# Walking through a nanobody interface on a Nocardia protein

The target was a phosphopantetheine-binding protein from Nocardia, or possibly one domain of it: MSTDDPRDELAEAVIAVWADLLDRPAVDMSDDFFRAGGNSLLAARLIQQLQAAFDIRLKLIDFFDEPTPLALCELVRSALERQLDAMSDDELMALLEQETW

The starting binder was a nanobody: QVQLVESGGGLVQPGGSLRLSCAASGFTSAVYTMGWFRQDPGKEREFVAALHNILGVTAYADSVKGRFTISRDNAKNTLYLQMNNPKPEDTAVYYCARKDKIVRGGILYELVYWGQGTQVTVSS

Predicted starting complex, target first:
Amino acid sequence: MSTDDPRDELAEAVIAVWADLLDRPAVDMSDDFFRAGGNSLLAARLIQQLQAAFDIRLKLIDFFDEPTPLALCELVRSALERQLDAMSDDELMALLEQETW
Amino acid sequence: QVQLVESGGGLVQPGGSLRLSCAASGFTSAVYTMGWFRQDPGKEREFVAALHNILGVTAYADSVKGRFTISRDNAKNTLYLQMNNPKPEDTAVYYCARKDKIVRGGILYELVYWGQGTQVTVSS
Repeated sequence: MSTDDPRDELAEAVIAVWADLLDRPAVDMSDDFFRAGGNSLLAARLIQQLQAAFDIRLKLIDFFDEPTPLALCELVRSALERQLDAMSDDELMALLEQETW
Repeated sequence: QVQLVESGGGLVQPGGSLRLSCAASGFTSAVYTMGWFRQDPGKEREFVAALHNILGVTAYADSVKGRFTISRDNAKNTLYLQMNNPKPEDTAVYYCARKDKIVRGGILYELVYWGQGTQVTVSS
């Protein structure tokens, strides 16, 4: 259950981008991107859009290894954790401060 | 229809406490930042505090650090500002704000929404 888990919100964001790209209203976390109508071009667009939405770096080849929403969420989460671990307190403050409003 | 509704404002004594609430409804973006701003008449809005929903990180203006705490109740889709030890200079209209990142048709949009504000008055 729960709307208090940041992982739930992460999954919702990933699913939203996936669903928009493939023009499908429902997404199962174990769906295969290529069986769902995806191709290599759409996979590159998916990765590009997630990089922009989360302000992270992802590798397309990691997605090809397990092209499911579940695995993609793990890739995004890992990228976010690396980014946070690399940021100074001043950089974290700047991310949230007025310059982005 | 997206909506941000602030509540909890009012009159408070210096050194007391007050908790502001911001109920969010109708939003569909899953990547966002929410925050509190305040404004005196005739001045620009001043940043108070913000929270990023995915990263879970918070930031505060220097003038409120150690006194104010921002938090969220995800189940209620509500943002809070706990104002401890308020000072007369904290008197202002407090606004809830939300900044969404939305991807539509392959384009990233950053959209900012504001509530209508709630007055906080710290007696002198």

The site combined helical target residues, including E9, L10, A52, F54, L80, L84 and L96, with a tail ending in W101. The binder met it through its three variable loops (CDR1 to CDR3) and some framework residues. Numbering is sequential along each chain, without an antibody scheme. All structures and outcomes were computed, and nothing was measured in a lab.

## Round 1: V103->F and G106->R

The CDR3 replacements V103->F and G106->R were classified as neutral for predicted affinity and were not kept. Binder F103 rested on target Q49, as valine had, while binder R106 pressed against the like-charged target R45. Binder K99 and K101 gained salt bridges to target E99 and D55, so gains and repulsion may have cancelled.

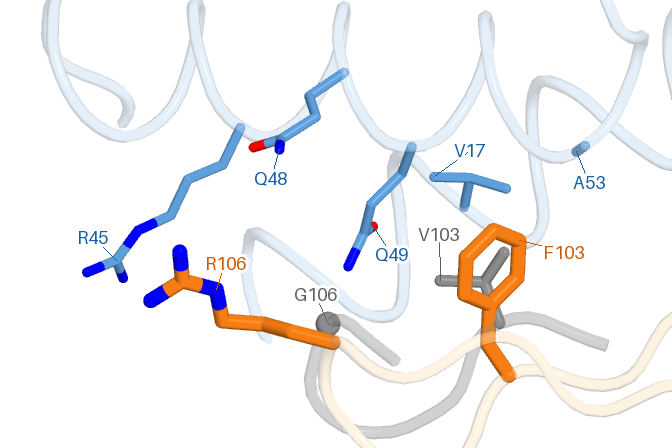
V103->F and G106->R near target R45 and Q49, with old side chains gray, new ones orange and target residues blue. Only one of the repeated predictions is pictured each time, with dashes for its possible hydrogen bonds; the text counts only contacts that most of the models share.

## Round 2: L55->I

Predicted affinity with L55->I, in CDR2, declined from the running best. Leucine had lain against target L80 and L84, but the variant could not be placed reliably. Isoleucine is equally hydrophobic, so its branching nearer the backbone may have been the difficulty.

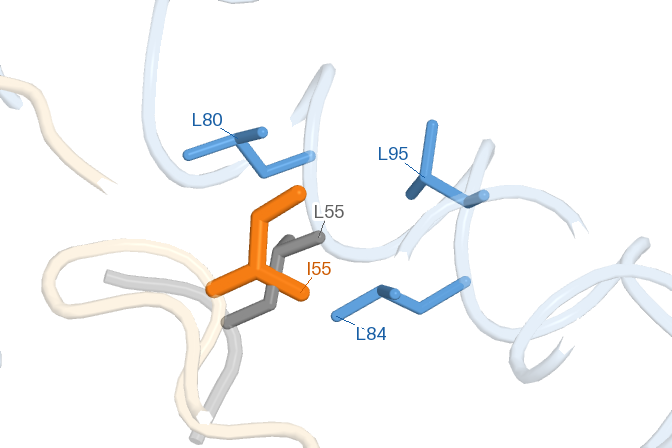
L55->I beside target L80, L84 and L95.

## Round 3: A30->K and I54->Y

The sequence containing A30->K and I54->Y was predicted to bind more loosely. Binder A30 had touched target E12 and A13, and binder I54 had nestled against target E9, L10 and F54. No trustworthy pose emerged. Either larger side chain could have crowded the site.

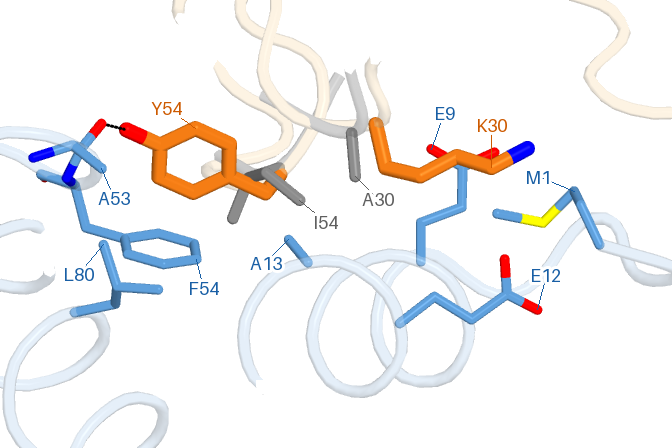
A30->K and I54->Y near target E9, E12, A13 and F54.

## Round 4: K101->R and V112->D

Applied together in CDR3, K101->R and V112->D were predicted to benefit binding, and both entered the running best. Binder K101 had only grazed the target, whereas arginine hydrogen-bonded to the backbone of target A52 and A53. Its guanidinium group suits backbone carbonyls, which are often free near a helix end. Binder D112 largely gave up valine's contact with target W101, and binder V57 gained target L84. The new bonds offer a plausible explanation, but neither replacement was tested alone.

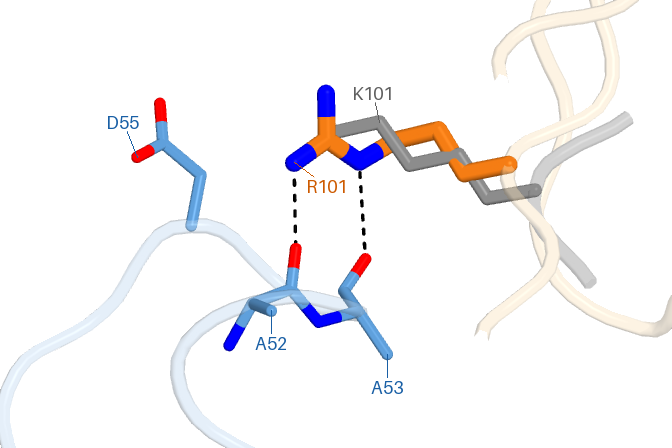
K101->R beside target A52, A53 and D55.

## Round 5: I54->L and L108->S

The predicted binding call for I54->L and L108->S was a loss. Binder L54 kept isoleucine's partners, and binder position 108 merely brushed target A52 before and after. Elsewhere, binder L55 lost target L84 and binder V103 lost target Q49, although binder R101 gained target D55. Looser neighboring contacts may explain the decline.

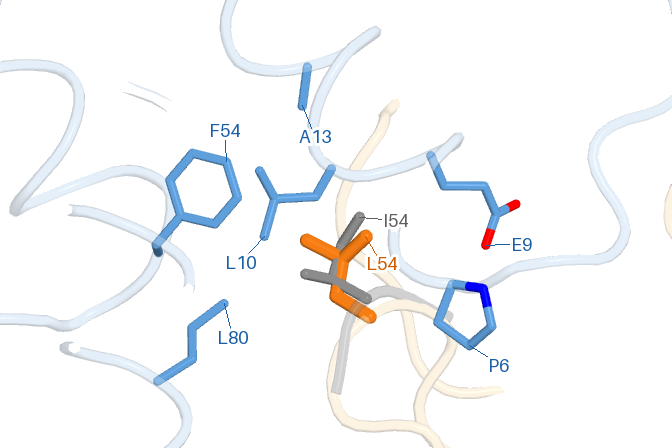
I54->L among target E9, L10 and F54.

## Round 6: L55->I and K99->R

The pair L55->I and K99->R was classified as reducing predicted affinity. Binder I55 held target L84 but lost L80. Binder R99 kept lysine's contacts with target Q98, T100 and W101 and added a hydrogen bond to Q98. Given round 2, isoleucine was the likelier cause.

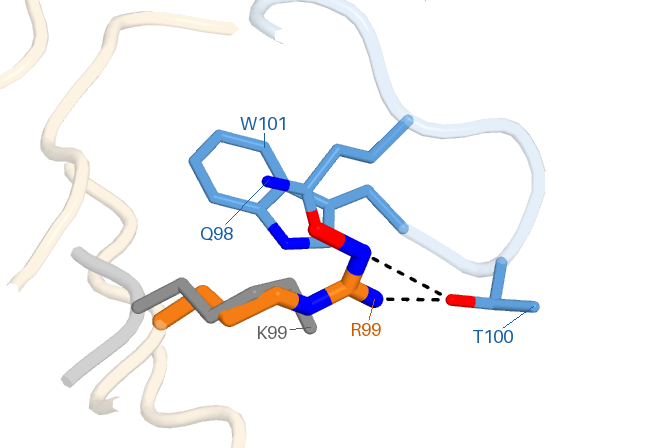
K99->R beside target Q98, T100 and W101.

## Round 7: K99->R

Predicted affinity with K99->R alone showed no real departure from the running best, and lysine stayed. The extra hydrogen bond to target Q98 returned without evident benefit. Either long, basic side chain seemed to suit the tail, strengthening the case against isoleucine in round 6.

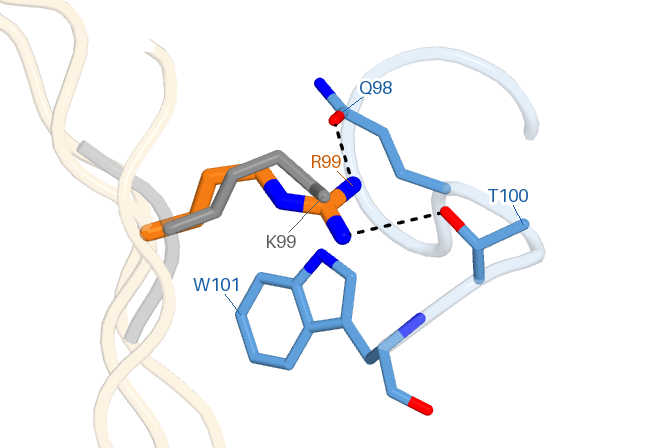
K99->R alone, with target Q98, T100 and W101.

## Round 8: K99->S

The sequence containing K99->S was expected to bind less tightly. Lysine had reached target Q98, T100 and W101, whereas serine made no stable contact and the binder adopted a different pose. Length, charge or both probably helped hold the tail.

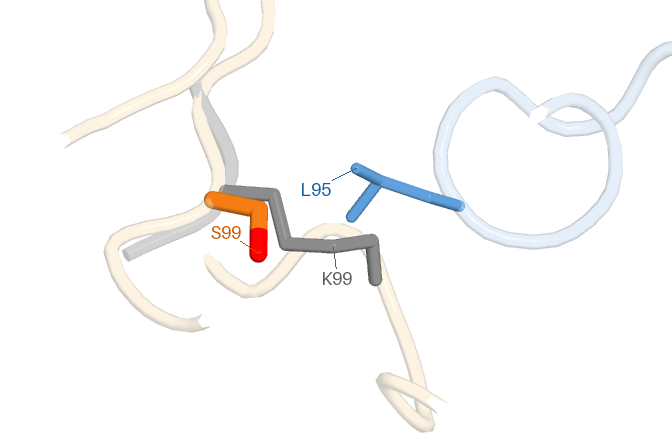
K99->S near target L95, with the old binder laid onto the new pose.

## Round 9: N53->K and D112->F

Applied to this binder, N53->K and D112->F were predicted to be strongly detrimental. Binder N53 had skimmed target P6 and E9, and binder D112 had skimmed target T100 and W101. The variant's placement was uncertain, and those faint contacts did not explain so large a drop.

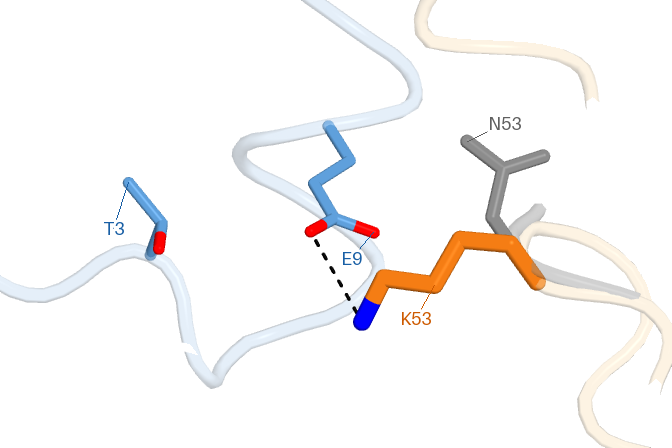
N53->K near target T3 and E9.

## Round 10: R101->Y

The predicted binding call for R101->Y was a large loss, with no dependable pose. Arginine had bonded to the backbone of target A52 and A53. Tyrosine lacks the flexible, positively charged reach of arginine or the earlier lysine, which may matter beside the acidic target D55.

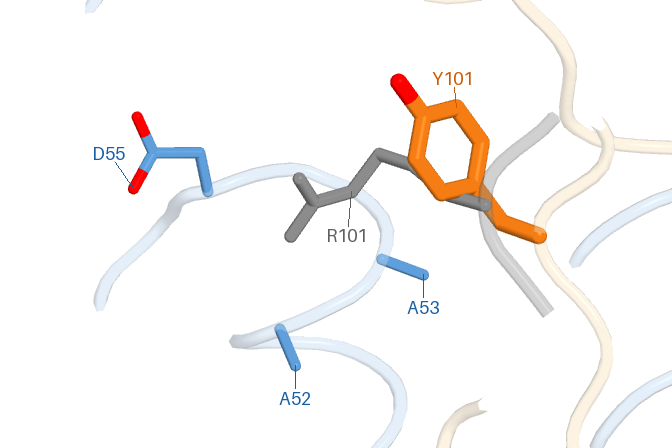
R101->Y beside target A52, A53 and D55.

## Round 11: V31->Y and M34->I

The CDR1 pair V31->Y and M34->I was classified as sharply reducing predicted affinity. Binder V31 had sat against target F54, while binder M34 hardly reached target W101. The complex could not be modelled confidently. Tyrosine may have overfilled valine's space, though isoleucine could also have disturbed the loop.

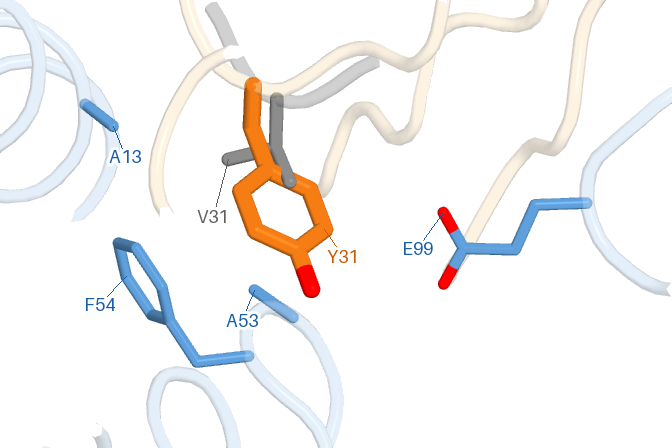
V31->Y near target A13, A53 and F54.

## Round 12: T33->D

Predicted affinity with T33->D fell far below the running best. Binder T33 had leaned on target W101, and no reliable arrangement was found with aspartate. A negative charge probably suited neither that aromatic ring nor the acid-rich tail around it.

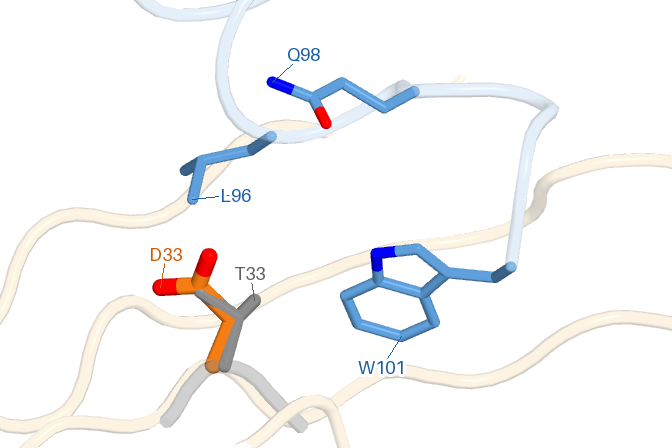
T33->D beside target L96, Q98 and W101.

## Round 13: V57->L

The sequence containing V57->L, in CDR2, was predicted to bind more loosely. Valine had touched target L84, L92 and L96, but leucine retained only L84. Binder D73 moved away from the like-charged target D4, which evidently did not compensate. The compact valine seemed to fit this leucine cluster better.

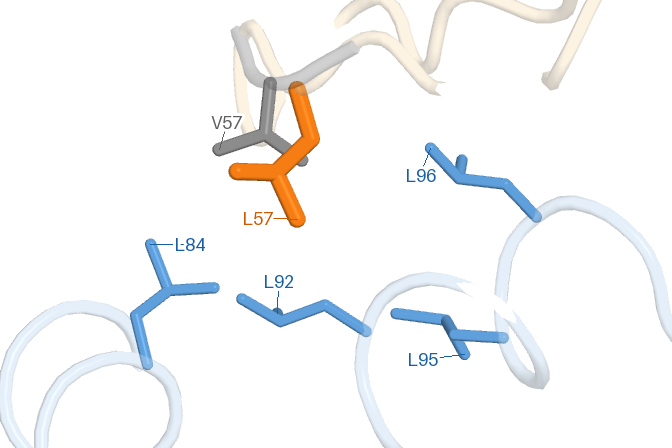
V57->L among target L84, L92, L95 and L96.

## Round 14: A30->S

Applied to this binder, A30->S was predicted to help binding, and it joined the running best. Serine touched target A13 more lightly than alanine had, while binder G105, in CDR3, gained a backbone hydrogen bond to target D20. The benefit may therefore have come indirectly, from a small shift in seating.

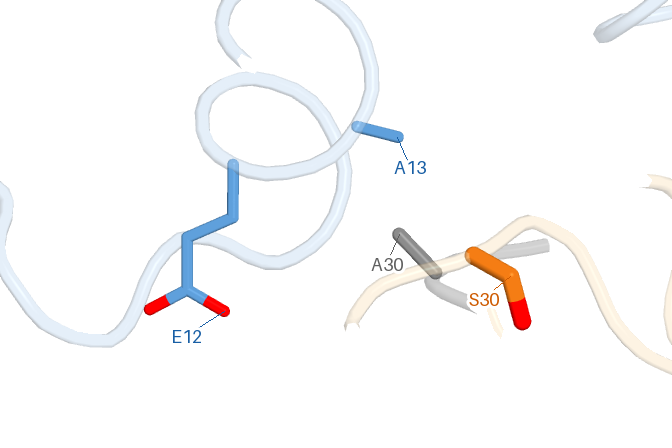
A30->S beside target E12 and A13.

## Round 15: M34->T and K99->R

The predicted binding call for M34->T and K99->R was a gain, and both were carried forward. Binder T34 just reached target W101, where methionine now had no consistent contact. Binder K99 had come to rest on target E99, whereas arginine lay against target Q98 and W101 and hydrogen-bonded to T100. Because K99->R had been neutral earlier, its value may have depended on T34 or S30, or threonine may have supplied the benefit.

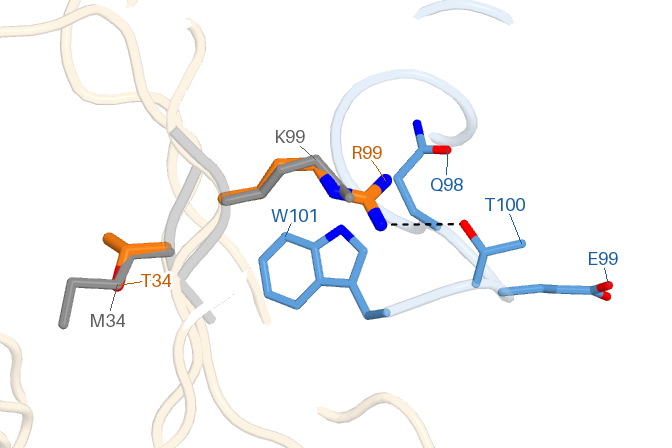
M34->T and K99->R near target Q98, E99, T100 and W101.

## Round 16: Y32->W and L55->A

The pair Y32->W and L55->A was classified as greatly reducing predicted affinity, and its pose was unresolved. Tryptophan removed the hydroxyl with which binder Y32 probably made its hydrogen bond to target E9. Alanine removed most of the binder side chain that had touched target L80. Either change could have been responsible.

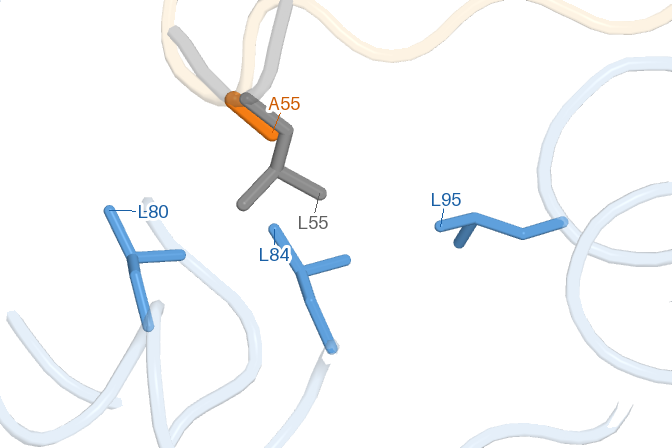
L55->A near target L80, L84 and L95.

## Round 17: V57->L

Predicted affinity with V57->L, now on the updated binder, declined from the running best. Leucine kept target L84 and L92 but lost L96, as did binder T33. New hydrogen bonds from binder N74 and N77 to target R7 did not make up the difference. Both tests of this replacement lost target L96, suggesting that contact mattered.

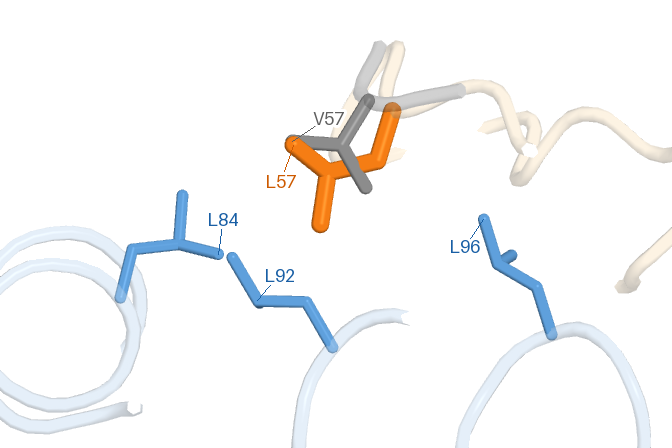
V57->L among target L84, L92 and L96.

## The resulting design

The best design came from round 15 and carried A30->S, M34->T, K99->R, K101->R and V112->D. It had a confidently modelled interface and was predicted to bind far better than the start.

Final sequence: QVQLVESGGGLVQPGGSLRLSCAASGFTSSVYTTGWFRQDPGKEREFVAALHNILGVTAYADSVKGRFTISRDNAKNTLYLQMNNPKPEDTAVYYCARRDRIVRGGILYELDYWGQGTQVTVSS

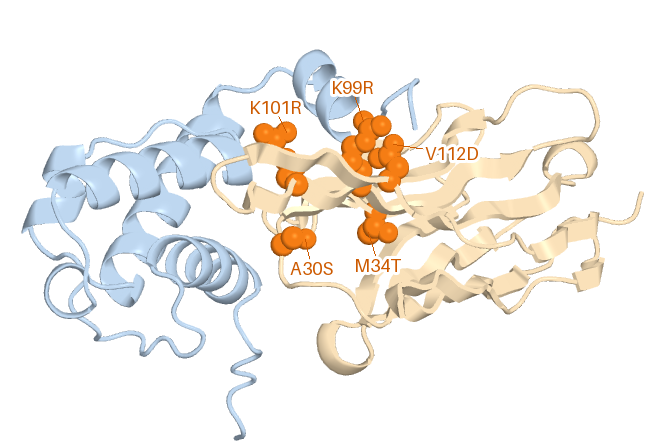
The final complex, with the target pale blue, the binder pale orange and side chains differing from the start as orange spheres.

## What this target wants from a binder

The predictions favored closely fitted aliphatic side chains in CDR2: binder I54 against target L10 and F54, L55 against target L80, and V57 among target L84, L92 and L96. Binder V31 also covered target F54. Target W101 was held by binder T33, F37, A97, R99 and W114.

Among polar contacts, the predictions favored long, basic residues in CDR3, with binder 99 along the target's tail and arginine at binder 101 reaching the backbone of target A52 and A53. A small serine suited binder 30. Binder Y32 and R72 engaged target E9, although their separate contributions were untested.

The predictions argued against isoleucine at binder 55, leucine at 57, aspartate at 33, serine at 99 and tyrosine at 101. Bulkier residues at binder 30, 31, 32, 53, 54 and 112 fared poorly too, but only in pairs, so those warnings are less certain.